# Side-chain swaps in a minibinder against GreA

The target was transcription elongation factor GreA from Bacteria candidate phyla.

Target sequence: MSSSKTYISEEGLKNLKDELKLLKAQKRREVADRIEEAKKFGDLSENAEYSEALNAQEEMERRIAEIEGLLKKTVLFKKGRSDKNYVDIGSTVEVKFGNTVKIFTIVGSEEADPDEGKISNESPLGMALLSKKVGDIVDVKTPSKNIKYNITKIM

Starting binder sequence: SLYFKFIEKLFRKHIKFYGMDKKTGRKLMRILKKVIRKFEKAGGFDPNSEEDVRKFLKELYKQLKKKHGGNHKVYHLFDPFYLEVLNQ

Predicted structure:
Amino acid sequence: MSSSKTYISEEGLKNLKDELKLLKAQKRREVADRIEEAKKFGDLSENAEYSEALNAQEEMERRIAEIEGLLKKTVLFKKGRSDKNYVDIGSTVEVKFGNTVKIFTIVGSEEADPDEGKISNESPLGMALLSKKVGDIVDVKTPSKNIKYNITKIM
Amino acid sequence: SLYFKFIEKLFRKHIKFYGMDKKTGRKLMRILKKVIRKFEKAGGFDPNSEEDVRKFLKELYKQLKKKHGGNHKVYHLFDPFYLEVLNQ
Repeated sequence: MSSSKTYISEEGLKNLKDELKLLKAQKRREVADRIEEAKKFGDLSENAEYSEALNAQEEMERRIAEIEGLLKKTVLFKKGRSDKNYVDIGSTVEVKFGNTVKIFTIVGSEEADPDEGKISNESPLGMALLSKKVGDIVDVKTPSKNIKYNITKIM
Repeated sequence: SLYFKFIEKLFRKHIKFYGMDKKTGRKLMRILKKVIRKFEKAGGFDPNSEEDVRKFLKELYKQLKKKHGGNHKVYHLFDPFYLEVLNQ
């Protein structure tokens, strides 16, 4: 009985619902196709293409169940909303370490994308930044080094 | 390659740092090695190209997210790993 609510933006929620719609429509078509194929062909069971299709359907069904579970657990937050005094979920922060400037946006885990600077509120970096203010130095430990980020701006 | 051996060593350090059990650690290493093999088979990977490194990390993140079936806590623990690799 864990409290496992997940934060998501309005855009992220829409994207999950759209993905769910697409997957369910695809599943409905594929179930119909499989019934038709069962009537016609018995000789394709060894085919690598058939095996890959079966695996893809299993992954699709797994993804459907995952999205449905996520939709029951999500809590909305607003991206870009600025309480400029403190870092919160949805904040975009500018940090400095050494001579390097980085920009991070704190999001829920479903929307995390480190390549785009979107870090999860549940990641070590996200947790360290939450509730901090401009001027705070945030210490993030990694196995290689300790990184000290100076928060220079909250947007 | 030497670059991917370095990446494996660094990833394993992060697994140990976060105290993951042996079963979970083996799963994560298997995912990493599968992504590495994909890029090695494709050929032409340049460790000095930020674009190539970003493509590799994006695929790794995708596979970590997919293979854990919605347990997003595990894969986002590697945000510092991704940033560390990009800042090499």

All structures and binding outcomes described here were computed, and none was measured.

## Helices 1 and 4

The first candidate carried D79E, in binder helix 4, and was a better predicted binder than the start. The aspartate had touched and hydrogen-bonded to target S123. Glutamate kept that bond and also reached target P114 and I119, although binder K66 lost its salt bridge to target E59. The extra methylene probably added packing without sacrificing the polar contact. This candidate became the running best.

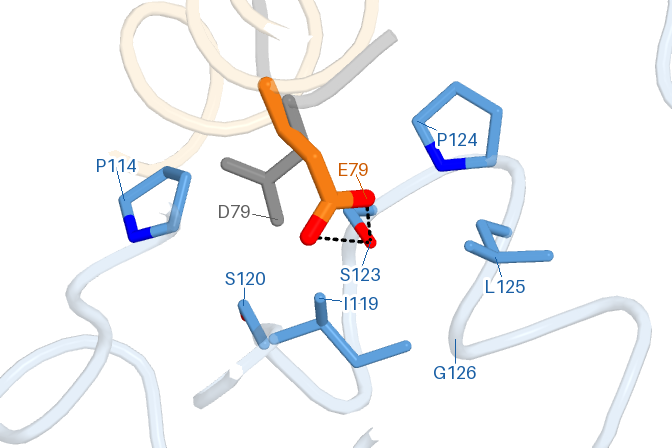
D79E, with the old side chain in gray, the new one in orange and target residues including P114, I119 and S123 in blue. Each close-up shows one of several predicted models, with close polar atoms joined by dashes; the description keeps to bonds found in a majority of the models.

Predicted affinity decreased when F17E in helix 1 was combined with R26K in helix 2. The phenylalanine had lain against target K141, T142 and P143, whereas glutamate touched only P143. Neither residue at position 26 held a steady target contact. Elsewhere, some contacts formed, but binder K58 lost its salt bridge to target D115. Loss of the aromatic surface was the likelier cause, though the swaps were not separated.

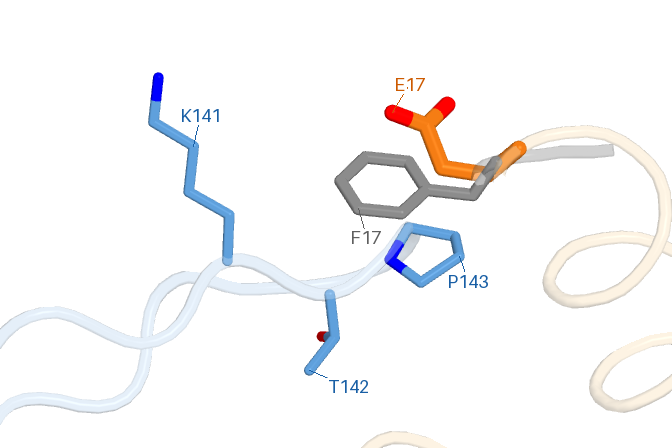
F17E beside target K141, T142 and P143.

Pairing Y18L in helix 1 with E84Q in helix 4 weakened the modelled interaction. Leucine did not maintain the tyrosine's contact with target P124, while glutamine preserved the glutamate's hydrogen bond to target S144. Either the missing ring or the missing charge could have been responsible.

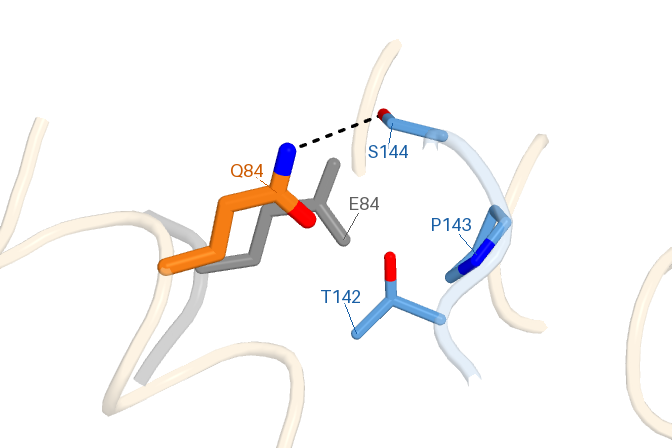
E84Q with target T142, P143 and S144.

E79I produced a far poorer predicted binder. Glutamate had engaged target P114, I119 and S123, but the isoleucine variant could not be placed reliably on the target, leaving no new contacts to interpret. A branched hydrocarbon cannot hydrogen-bond to serine, which may have contributed.

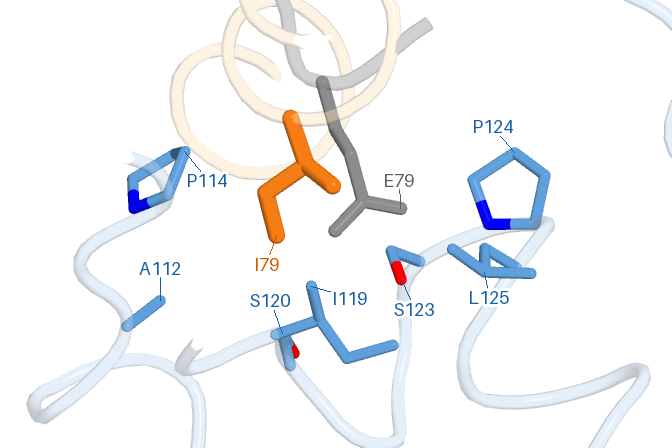
E79I among target residues including P114, I119 and S123.

With L10E in helix 1 and E79M together, predicted affinity fell. Binder L10 had only grazed target S144, and its replacement made no lasting contact. Methionine still rested against target P114 and I119 but lacked the bond to S123. Binder E84 also switched from target S144 to T142, and binder R54 came near the like charge of target K102. Packing alone may have been insufficient at position 79, although L10E could have shared the blame.

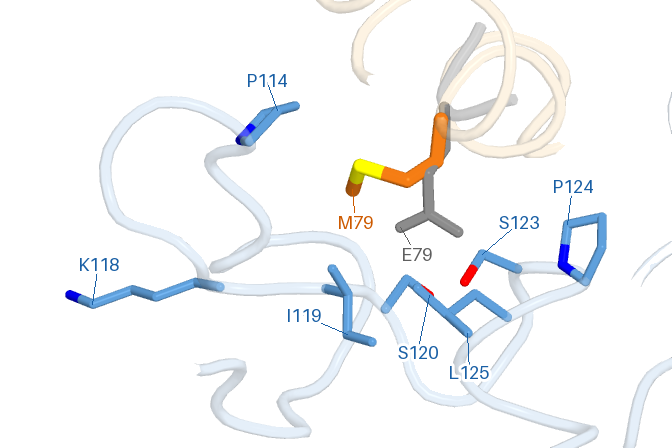
E79M near target P114, I119 and S123.

## Helices 3 and 4

The combination of K58M in helix 3 and H72Y in helix 4 left predicted affinity about the same. Methionine stayed against target D115 without the lysine's salt bridge. Tyrosine settled on target S109, where histidine had only brushed S109 and E122. The swaps may each have been neutral or may have offset one another, and neither was kept.

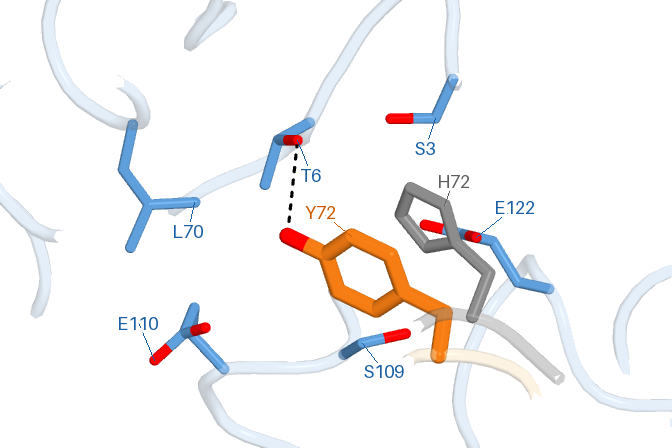
H72Y with target residues including S109, E110 and E122.

On its own, H72Q made little difference to the modelled interaction. Glutamine replaced the histidine's marginal contacts with packing and a hydrogen bond to target E122. Such a bond may only repay the cost of taking both groups away from water. The running best still carried D79E alone.

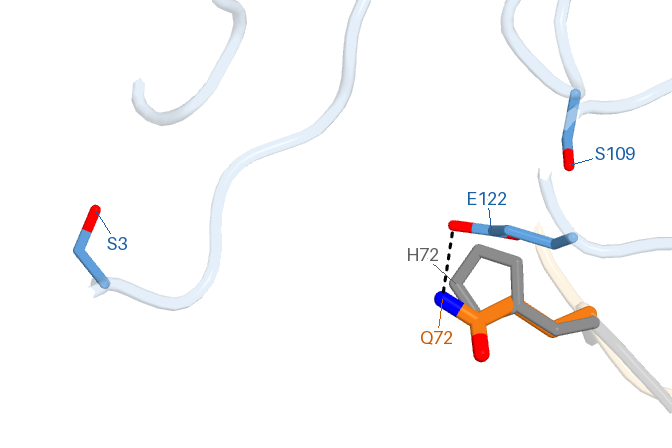
H72Q beside target S3, S109 and E122.

Predicted affinity dropped sharply with E79R. No dependable binding arrangement emerged to compare with the glutamate's contacts at target P114, I119 and S123. Arginine reverses the charge, adds length and donates hydrogen bonds where glutamate accepts them, and any of these differences could have mattered.

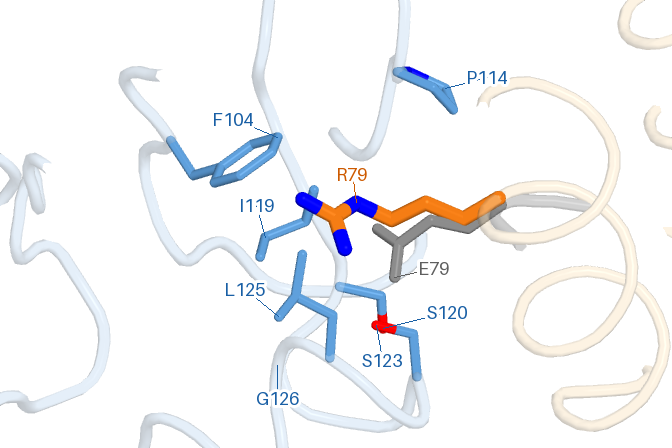
E79R laid onto the earlier design's pose, near target F104, P114, I119 and S123.

The candidate carrying Y82L, in helix 4, was a poorer predicted binder. Tyrosine had covered target P114 and D115 and hydrogen-bonded to D115, whereas leucine had no stable partner. Binder Y61 and F78 also lost contacts with target A112 and P114, respectively. New salt bridges from binder K58 to target D113 and E116 apparently did not compensate for the tyrosine's reach and hydroxyl.

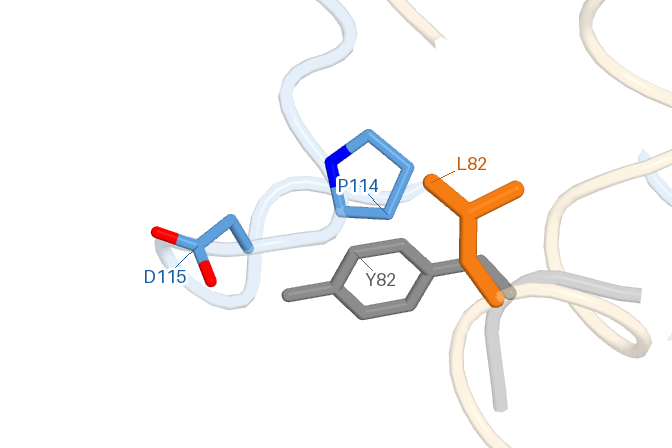
Y82L next to target P114 and D115.

R54N, in helix 3, made the modelled interaction much weaker. Arginine had formed a salt bridge with target D115, while the short, neutral asparagine merely skimmed target K102. D115 also lost its salt bridge to binder K58 and its hydrogen bond to binder Y82. This suggested that R54 supported a wider polar network around the aspartate.

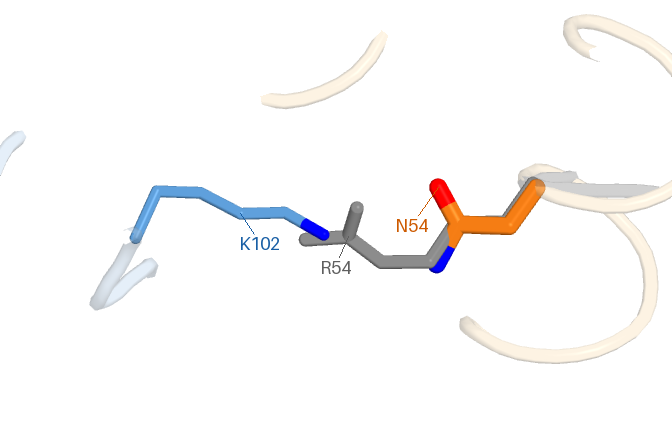
R54N near target K102, with the old binder laid onto the new pose.

After the swap E79H, predicted affinity decreased. Histidine retained contact with target P114 and I119 and added F104, and binder Q88 gained a hydrogen bond to target K102. The bond to target S123 was lost, however. As in the methionine candidate, nonpolar contact seemed an inadequate substitute for the carboxylate.

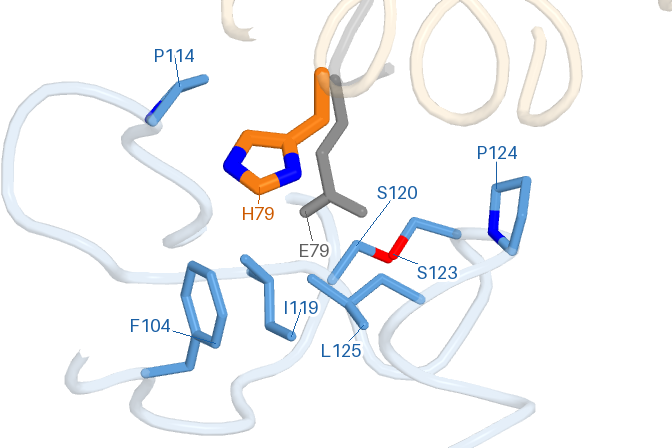
E79H among target residues including F104, P114, I119 and S123.

Y61H, in helix 3, gave a much poorer predicted binder. Tyrosine had hydrogen-bonded to the backbone of target A112 and leaned on P114. The shorter histidine may have been unable to span that distance, but the variant's placement was too uncertain to confirm this.

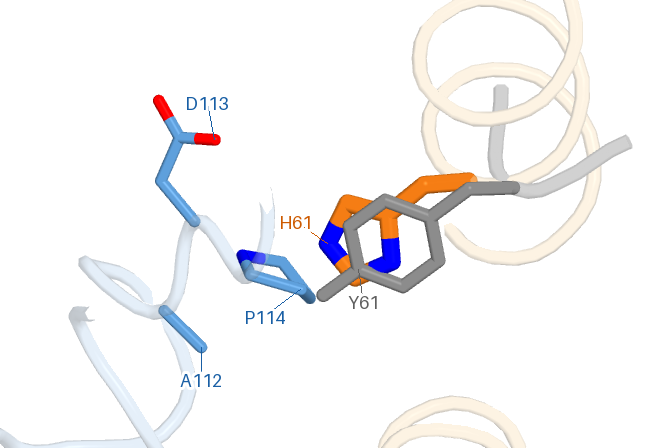
Y61H with target A112, D113 and P114.

The modelled interaction became weaker with E79V. Valine touched target S123 without a hydrogen bond and no longer reached P114 or I119. The binder shifted on the target, separating binder K58 from target D115 and bringing binder K65 to the backbone of target E110. Valine thus appeared to lack both the length and the polarity that suited this site.

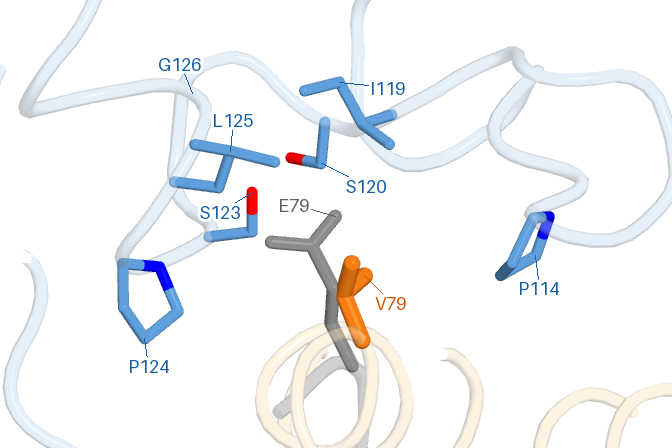
E79V near target P114, I119, S123 and P124.

Combining R54N with E84S greatly decreased predicted affinity. The original residues had bonded to target D115 and S144, respectively, and the variant yielded no trustworthy complex. Because R54N alone had already caused a large decline, the effect of the serine could not be judged.

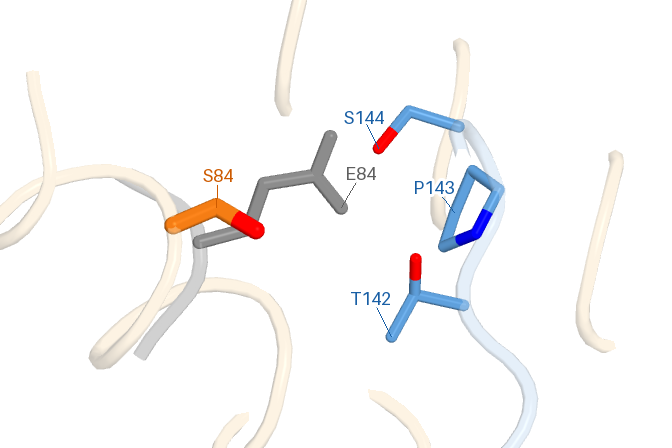
E84S beside target T142, P143 and S144.

A candidate with Y61R in helix 3 and P80L in helix 4 was a far better predicted binder. Arginine preserved the hydrogen bond to the backbone of target A112 and exchanged contact with P114 for packing and a salt bridge with D113. Leucine, like proline, sat against target P124. Binder H72 also engaged target S109 and E110, while binder H76 lost a bond to the backbone of target E122.

Arginine plausibly suited this acidic stretch, and removing a proline may have steadied helix 4, but neither swap was tested alone. Both joined D79E in the running best.

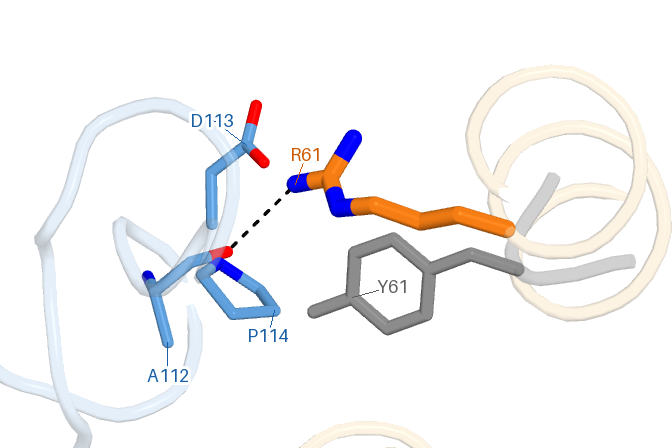
Y61R alongside target A112, D113 and P114.

## The end of helix 3 and the adjoining loop

G69P, in the loop between helices 3 and 4, increased predicted affinity. Glycine had made only glancing contact with target E66 and E110, and proline only with E66, so the contacts did not explain the gain. Proline restricts backbone motion and may have held the loop in a favorable shape. The swap was carried forward.

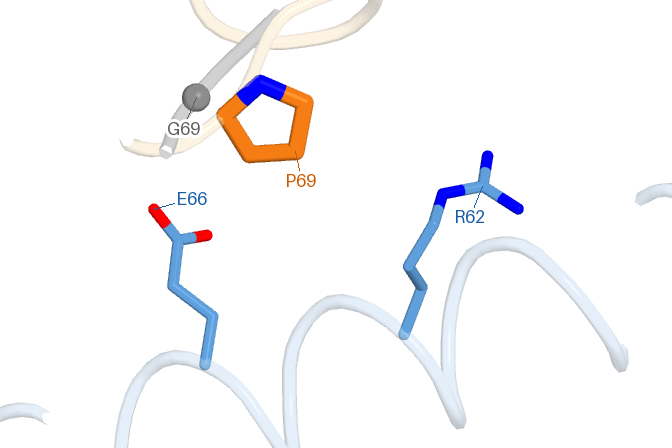
G69P near target R62 and E66.

Introducing K65E in helix 3 weakened the modelled interaction. Lysine had donated a hydrogen bond to the backbone of target E110, whereas glutamate found no consistent partner. The backbone of binder G70 also lost its bond to target E66. A carboxylate cannot replace the lysine as a donor and was probably unwelcome near these acidic residues.

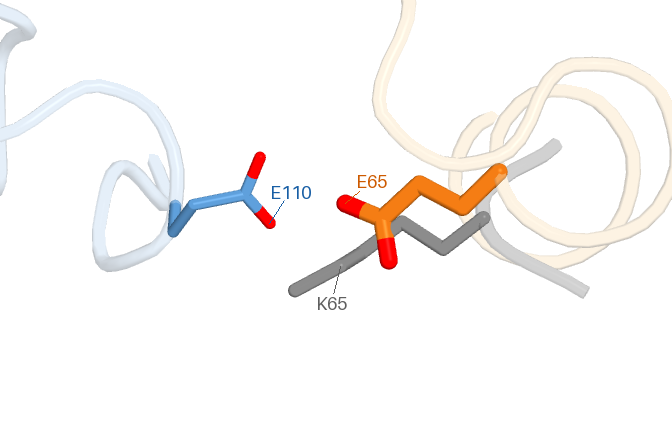
K65E beside target E110.

## Helix 4 opposite target F104

L83R resulted in a poorer predicted binder. Arginine maintained the leucine's contact with target F104 and added a hydrogen bond to the backbone of target P114, while binder H72 lost its bond to target E122. The local contacts did not account for the decline, although placing a charge beside a nonpolar ring may have cost more than the new bond returned.

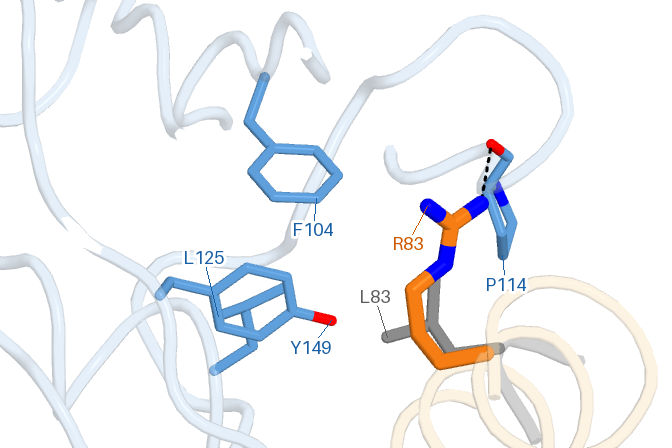
L83R with target F104, P114, L125 and Y149.

## The interface as a whole

The best design overall carried Y61R, G69P, D79E and P80L. It was a far better predicted binder than the start, and its interface was modelled with confidence.

Final binder sequence: SLYFKFIEKLFRKHIKFYGMDKKTGRKLMRILKKVIRKFEKAGGFDPNSEEDVRKFLKELRKQLKKKHPGNHKVYHLFELFYLEVLNQ

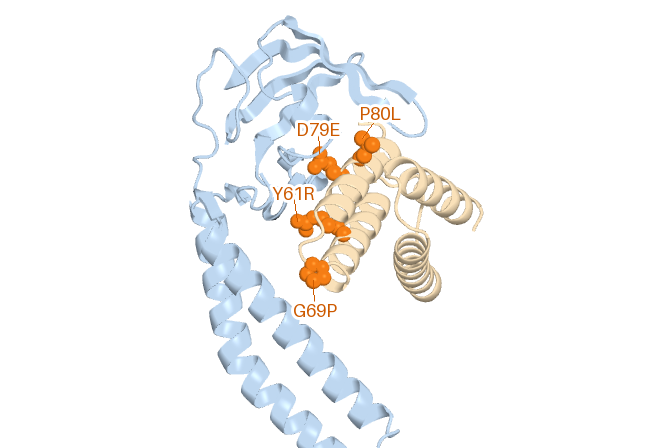
The final complex, with the target in pale blue, the binder in pale orange and the side chains that differ from the start as orange spheres.

The predictions favored long, positively charged side chains on helix 3, facing the target's acidic stretch from E110 to D115. Binder R54 and K58 paired with target D115, R61 with target D113 and the A112 backbone, and K65 with the target E110 backbone. The evidence was strongest for R54, whereas K58 could be replaced, alongside H72Y, with little effect. In the following loop, proline was preferred to glycine at position 69.

On helix 4, the predictions favored glutamate at position 79, the only residue tried there that both reached target I119 and hydrogen-bonded to S123. They also favored tyrosine at 82 against target P114 and D115, and leucine at 83 against target F104. Binder L80, introduced together with R61, lay against target T142 in the final model, and binder E84 bonded to target T142 and S144. On helix 1, aromatic F17 and Y18 covered target P143 and P124, respectively, although support for them came only from paired swaps.

The changes to avoid, by these predictions, were shorter side chains at binder positions 54, 61 and 82, an acid at 65, arginine at 83, and nonpolar or basic replacements at 79. Added contacts did not reliably increase predicted affinity, especially when an existing hydrogen bond was lost in exchange.